Interviewer: This site mixes positively charged lysines and arginines with greasy phenylalanine, valine and methionine side chains, mostly on strands. How does a helical minibinder accommodate both? The target is the UPF0235 protein HKL88_03175 from a Bacteroidia bacterium.

Target sequence: MLVIFVKVKPGASHNELHVESPNMLSVKIKAKPVDGQANRYLVDYLAEKLNISRSKITIQKGASSRMKRIALGMVQSEWDEILKKISA

Starting binder, 94 residues: SRKEEKKKKLLEKLIDRLIKIIIRVLNRGKNFEIIDILAEIIEALEKLIKKGHVGVAEEFEEAIDEFEKKFDSLSNEEKIEKLEEILDELEEVL

Structure prediction before any mutation:
Amino acid sequence: MLVIFVKVKPGASHNELHVESPNMLSVKIKAKPVDGQANRYLVDYLAEKLNISRSKITIQKGASSRMKRIALGMVQSEWDEILKKISA
Amino acid sequence: SRKEEKKKKLLEKLIDRLIKIIIRVLNRGKNFEIIDILAEIIEALEKLIKKGHVGVAEEFEEAIDEFEKKFDSLSNEEKIEKLEEILDELEEVL
Repeated sequence: MLVIFVKVKPGASHNELHVESPNMLSVKIKAKPVDGQANRYLVDYLAEKLNISRSKITIQKGASSRMKRIALGMVQSEWDEILKKISA
Repeated sequence: SRKEEKKKKLLEKLIDRLIKIIIRVLNRGKNFEIIDILAEIIEALEKLIKKGHVGVAEEFEEAIDEFEKKFDSLSNEEKIEKLEEILDELEEVL
């Protein structure tokens, strides 16, 4: 399992993802912060944007926080390739 | 109130500063224990803002200022100790 951190801004006008560092992403999502589905929306967005299965994405800590610790079901080399693709 | 709103803005700025510290840790050694405590502090600050328990905002600004100034001189163990003290104090006022 690889651990990354994701800063989330819900209620944005559009979905957006930035790489802050190799193990930290900054994400804006359109889902409202008061909707109980904001975490599911985040996982769906990450799965789409990173081109990986939702089953590989687990929110380990910070479910109600703007800073989330996320486990990815992959090794570092797989993550490095994904970072290369989304940073291009 | 205006004073309460000013203190909420101060706490939001502290959260932004803590996120920047997380990035520094990730870039320098990826000590996830330190990052986990920083994230817990952020969560606690978010709870203070939501509850309106912002009367101690300046106290935590001072604590974070001191930690930030000493960051490069502290060992990882010392960093953990200082951050756990801040978190313990935050949890007392929640």

Designer: Every structure and binding outcome here is a computed prediction, with no experimental measurement behind it. Each variant carries swaps in the binder and is compared with the template, the best design so far.

Interviewer: What happens with L26Y, N27R, E40N and I42V together?

Designer: Leu26 rests against target Phe5 and Asn23, and Ile42 against target Arg66. Asn27 grazes target Ser21, while Glu40 has no stable partner. The variant is a poorer predicted binder. It has no reliable docked position, and no single swap can be blamed.

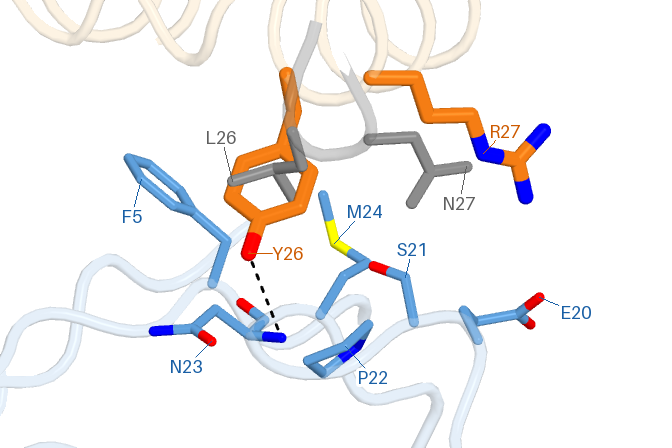
L26Y and N27R near target Phe5, Ser21 and Asn23, with old side chains gray, new ones orange and target residues blue. Throughout, dashed lines are the polar contacts of just the one model drawn; a bond that most other predictions lack is treated as absent in the text.

Interviewer: And E12D, in the first helix?

Designer: Glu12 forms a salt bridge with target Arg66. Predicted affinity increases greatly, and this becomes the template. Asp12 keeps the bridge, while binder Ile19 gains contact with Arg66 and binder Ile42 with target Met67. The shorter acid may draw the surfaces together.

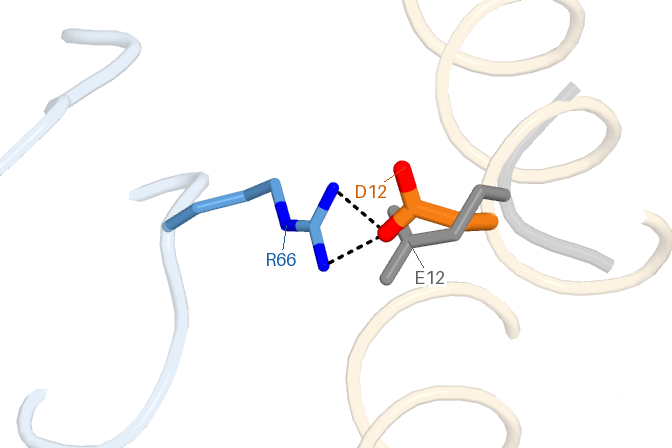
E12D beside target Arg66.

Interviewer: What about E46A, in the second helix?

Designer: Glu46 hydrogen-bonds to target Ser65 and the Arg66 backbone, and pairs with Arg66's charge. The swap is strongly disfavored by the calculation. No dependable pose emerges, probably because a methyl group cannot anchor that loop.

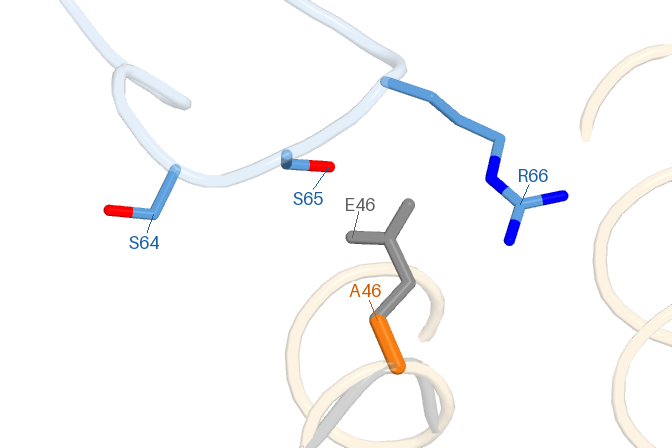
E46A, laid onto the earlier design's pose, by target Ser64, Ser65 and Arg66.

Interviewer: How does I35L fare?

Designer: Ile35 lies against target Phe5. The swap is predicted to diminish binding. Leucine touches the same ring, so the contacts don't explain the loss.

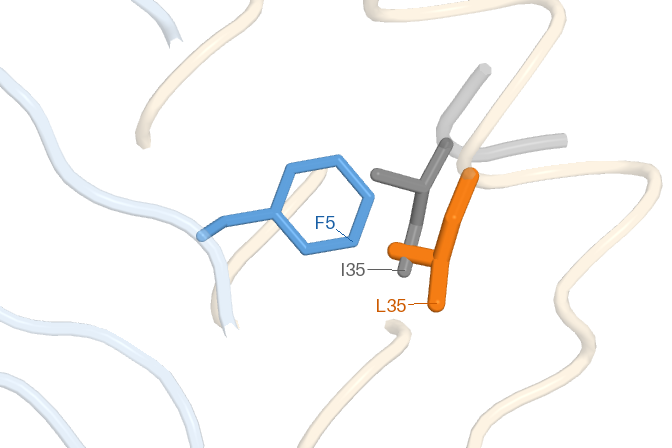
I35L beside target Phe5.

Interviewer: What does I15D do?

Designer: Ile15, in the first helix, leans on target Arg66. The variant is a much poorer predicted binder. Asp15 forms a salt bridge with target Lys7, but binder Asp12 and Ile19 lose Arg66. Nonpolar support for the arginine's long stem seems worth more than the new charge pair.

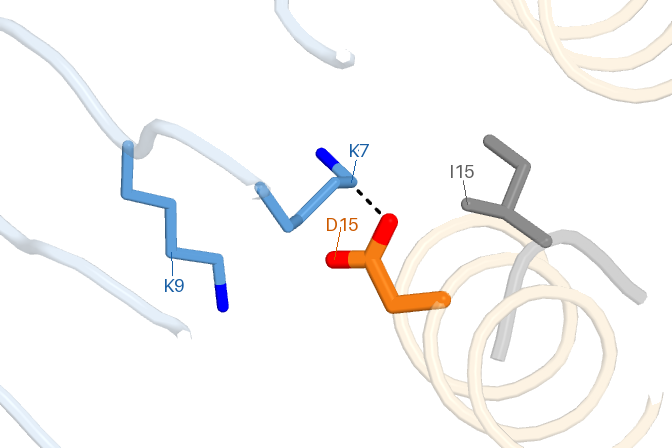
I15D near target Lys7 and Lys9, with the old binder laid onto the new pose.

Interviewer: And E46T?

Designer: This replaces the glutamate holding target Ser65 and Arg66. Predicted affinity decreases sharply, and the docking is uncertain. Threonine can hydrogen-bond but, like alanine, presumably lacks the reach and charge.

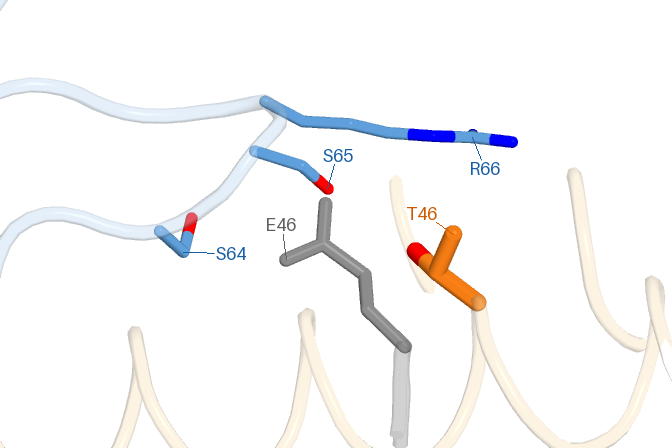
E46T by target Ser64, Ser65 and Arg66.

Interviewer: What about D36N?

Designer: Asp36, in the second helix, bridges to target Lys61 and Arg69. The calculation disfavors the swap. Asparagine offers a hydrogen bond to Arg69 in place of those bridges. Since the shapes are similar, the missing charge is the likely cause.

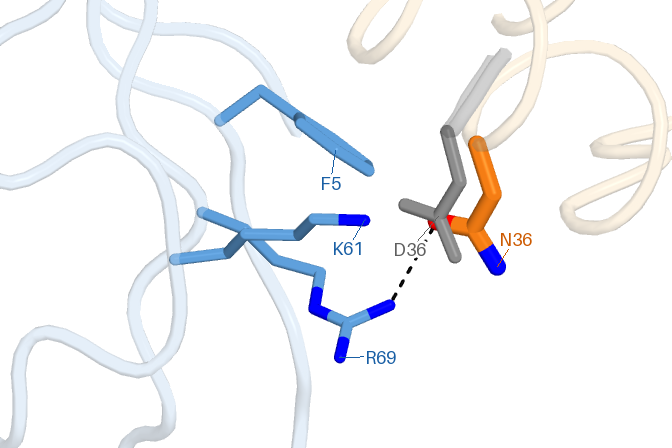
D36N among target Phe5, Lys61 and Arg69.

Interviewer: And F32D, a turn earlier?

Designer: Phe32 covers target Val3 and Phe5. This is a poorer predicted binder. Asp32 finds no lasting partner, probably leaving that greasy patch exposed.

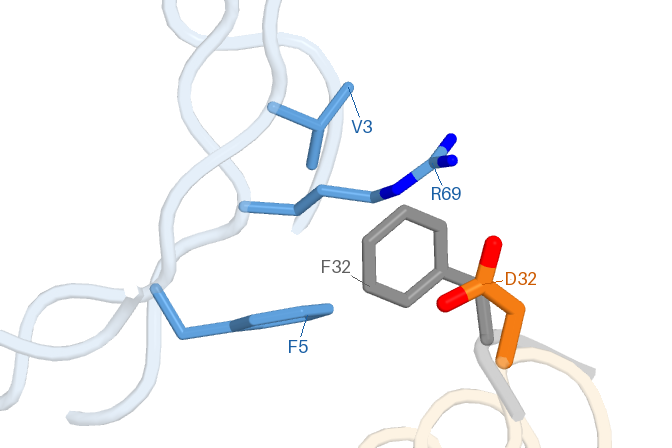
F32D near target Val3, Phe5 and Arg69.

Interviewer: How about I15Q?

Designer: The isoleucine against target Arg66 is replaced again. The swap is predicted to diminish binding greatly, and no trustworthy pose remains. Neutral glutamine and charged aspartate both fare badly, suggesting a need for nonpolar bulk.

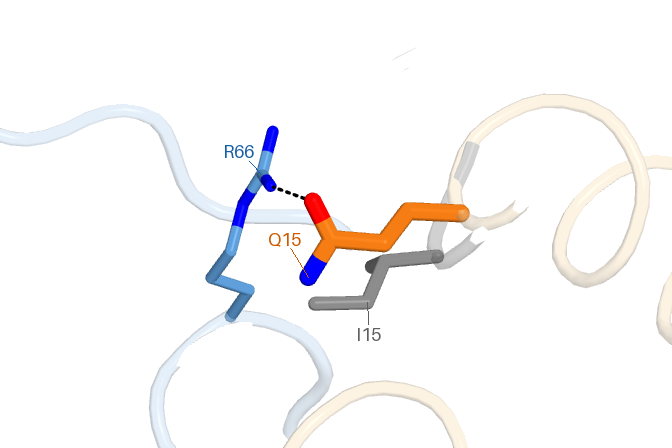
I15Q beside target Arg66.

Interviewer: What if I23L, K30R, D36Q and I42E come together?

Designer: Ile23 touches target Met24, Lys30 hydrogen-bonds to target Asn23, Asp36 pairs with target Lys61 and Arg69, and Ile42 meets target Met67. The set is heavily disfavored by the calculation, with no convincing placement. Removing one acid and putting another beside methionine could both hurt, but the effects can't be separated.

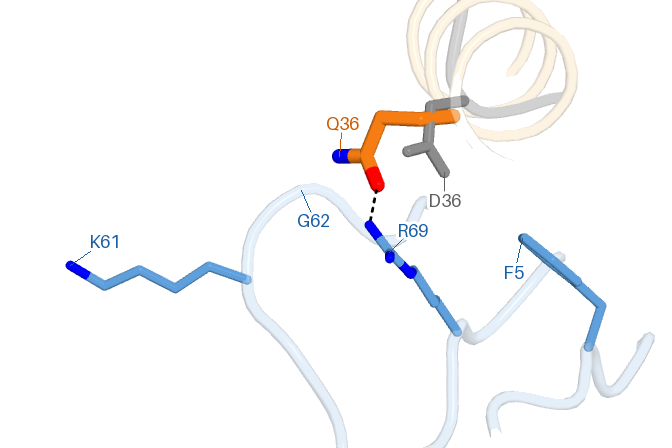
D36Q near target Phe5, Lys61 and Arg69.

Interviewer: What does A39L do?

Designer: Ala39, in the second helix, only brushes target Met67. The swap is predicted to boost binding and joins Asp12 in the template. Leucine reaches target Phe5, Met67 and Arg69, apparently filling space that alanine leaves empty.

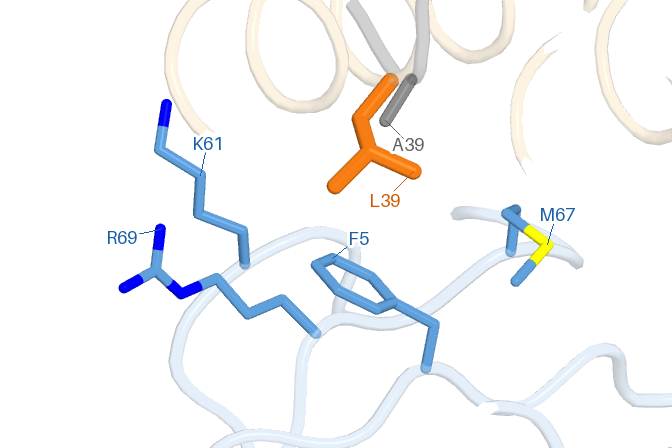
A39L among target Phe5, Lys61, Met67 and Arg69.

Interviewer: And K8E, I19V, L38M and E62K?

Designer: Of these, only Ile19 steadily contacts the target, at Lys7, Arg66 and Met67. The variant is a better predicted binder, and all four swaps carry forward. Glu8 bridges to target Lys9 and Arg66, and Val19 sits against target Lys7 and Met24, while Met38 and Lys62 make no persistent contact. Binder Asp12 gains Lys9 and Leu11 gains Arg66, though Glu46 loses its salt bridge. The charge reversal at position 8 plausibly helps, but it isn't tested alone.

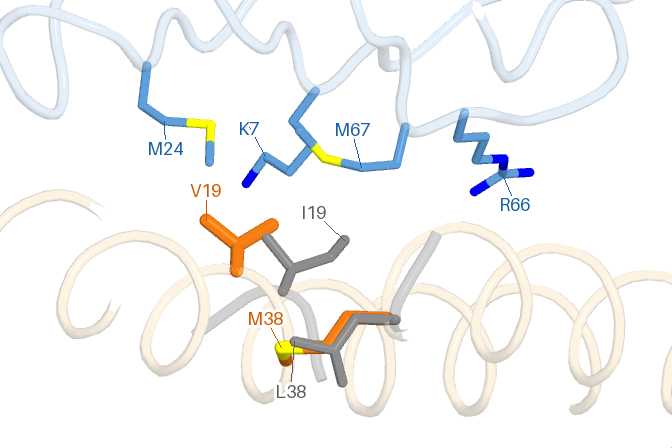
I19V and L38M with target Lys7, Met24, Arg66 and Met67.

Interviewer: What about E8D, I23M, F32Y and D36Y?

Designer: On the target, Glu8 pairs with Lys9 and Arg66, Ile23 touches Ser21 and Met24, Phe32 covers Val3 and Phe5, and Asp36 meets Lys61 and Arg69. Predicted affinity decreases steeply. Asp8 keeps its bridges, and Met23 trades Ser21 for target Glu20. Tyr32 loses Val3, and Tyr36 lies against Phe5 and Arg69 without a salt bridge. Either tyrosine might contribute, though neither is isolated.

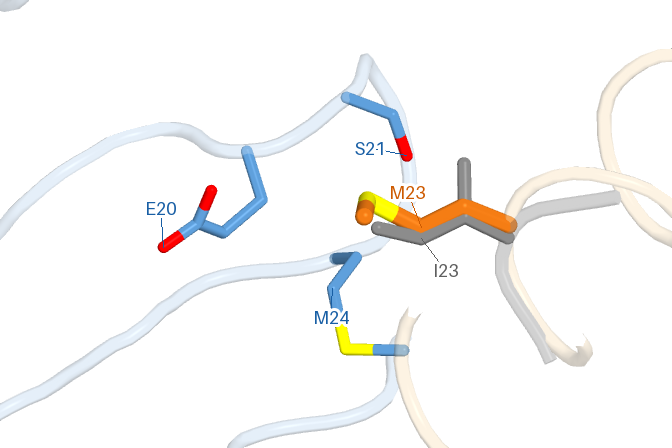
I23M by target Glu20, Ser21 and Met24.

Interviewer: And E40D?

Designer: Glu40, in the second helix, has no regular partner on the target. Predicted affinity is essentially unchanged, so the template stays. Asp40 does bridge to target Lys61, but an exposed charge pair may gain little in competition with water.

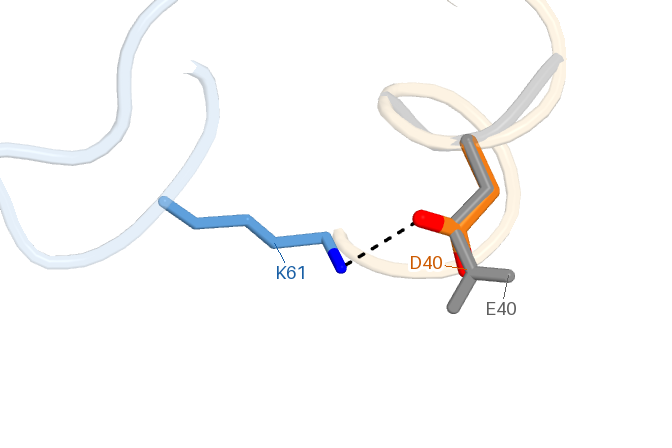
E40D beside target Lys61.

Interviewer: What happens with L39W?

Designer: Leu39 nestles among target Phe5, Met67 and Arg69. The calculation strongly disfavors the swap. Tryptophan also reaches target Lys61, Gly62 and Lys68, but the binder shifts. Its Glu8 and Leu11 lose target Arg66, and Asp12 loses target Lys9. The ring is probably too large for a space that suits leucine.

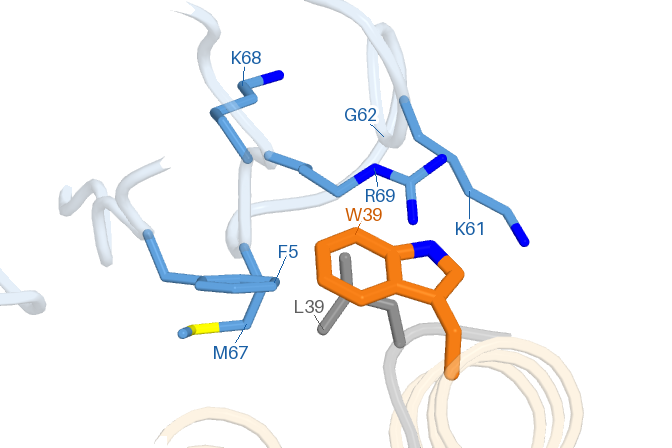
L39W among target Phe5, Lys61, Met67 and Arg69.

Interviewer: How about K6A, K30F, D36E and E46D?

Designer: Lys6 has no consistent partner, and Lys30 skims target Asn23. Asp36 meets target Lys61 and Arg69, while Glu46 holds target Ser65 and the Arg66 backbone. This is a far poorer predicted binder. Ala6 stays unengaged, Phe30 reaches target Phe5, Glu36 bridges to Lys61 and Arg69, and Asp46 keeps the hydrogen bonds and bridges to Arg66. Yet the first helix loses the same contacts as with tryptophan, which may outweigh these gains. The responsible swap is unclear.

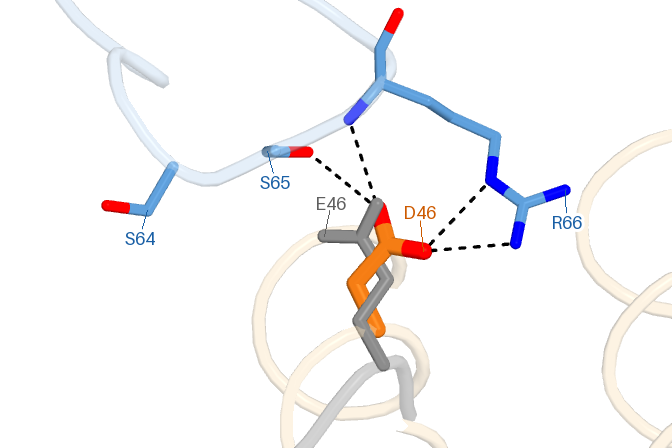
E46D by target Ser64, Ser65 and Arg66.

Interviewer: And I21L, F32E, D36M and S75T?

Designer: Ile21 and Ser75 don't reliably touch the target. Phe32 covers target Val3 and Phe5, and Asp36 meets target Lys61 and Arg69. The combination is predicted to diminish binding. Leu21 and Thr75 remain uninvolved, Glu32 takes over the Arg69 bridge, and Met36 lies along Lys61 and Arg69. Uncovering the greasy patch may be the cost, as with F32D, although that isn't isolated here.

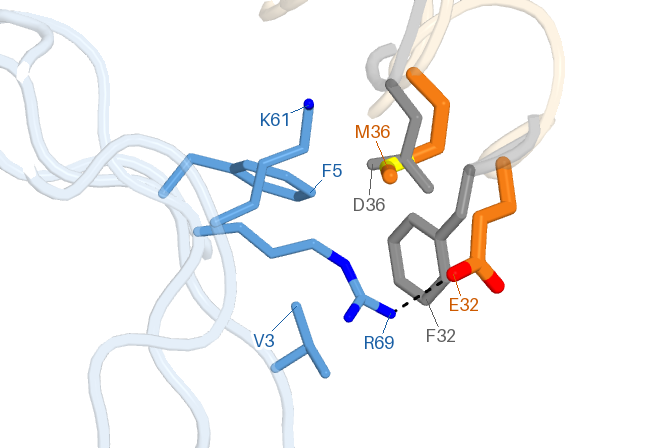
D36M and F32E near target Val3, Phe5, Lys61 and Arg69.

Interviewer: Which design comes out best overall?

Designer: The template carrying K8E, E12D, I19V, L38M, A39L and E62K. It is a far better predicted binder than the start, with a confidently modelled interface.

Final sequence: SRKEEKKEKLLDKLIDRLVKIIIRVLNRGKNFEIIDIMLEIIEALEKLIKKGHVGVAEEFEKAIDEFEKKFDSLSNEEKIEKLEEILDELEEVL

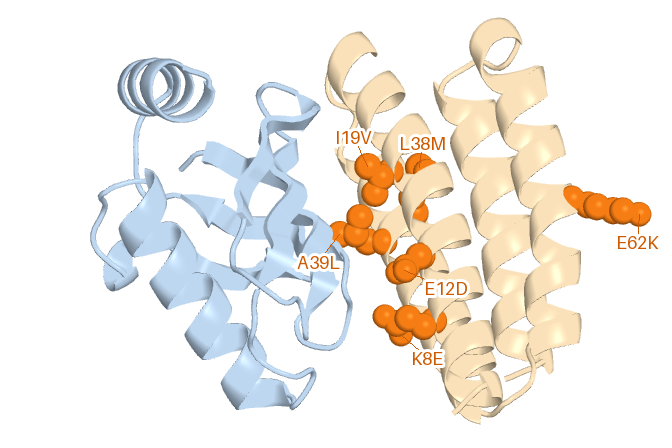
The final complex, with the target pale blue, the binder pale orange and side chains that differ from the start as orange spheres.

Interviewer: So what does this target want from a binder?

Designer: The predictions favor a nonpolar core bordered by well-placed acids. Binder Phe32, Ile35 and Leu39 cover target Phe5, with position 39 preferring a medium-sized side chain. Binder Val19, Ile22 and Ile23 gather around target Met24, and Ile15 supports the stems of target Lys7 and Arg66.

Among the acids, they favor short Asp12 facing target Lys9 and Arg66, Asp36 facing target Arg69, and Glu46 hydrogen-bonding to the target's Ser65 and Arg66 backbone. Glu8 fits the pattern, though its evidence comes from grouped swaps.

They disfavor polar residues at binder position 15, acids at 32, leucine at 35, loss of charge at 36, tryptophan at 39, and alanine or threonine at 46. Added contacts appear to be a poor trade when they cost the first helix its hold on target Arg66.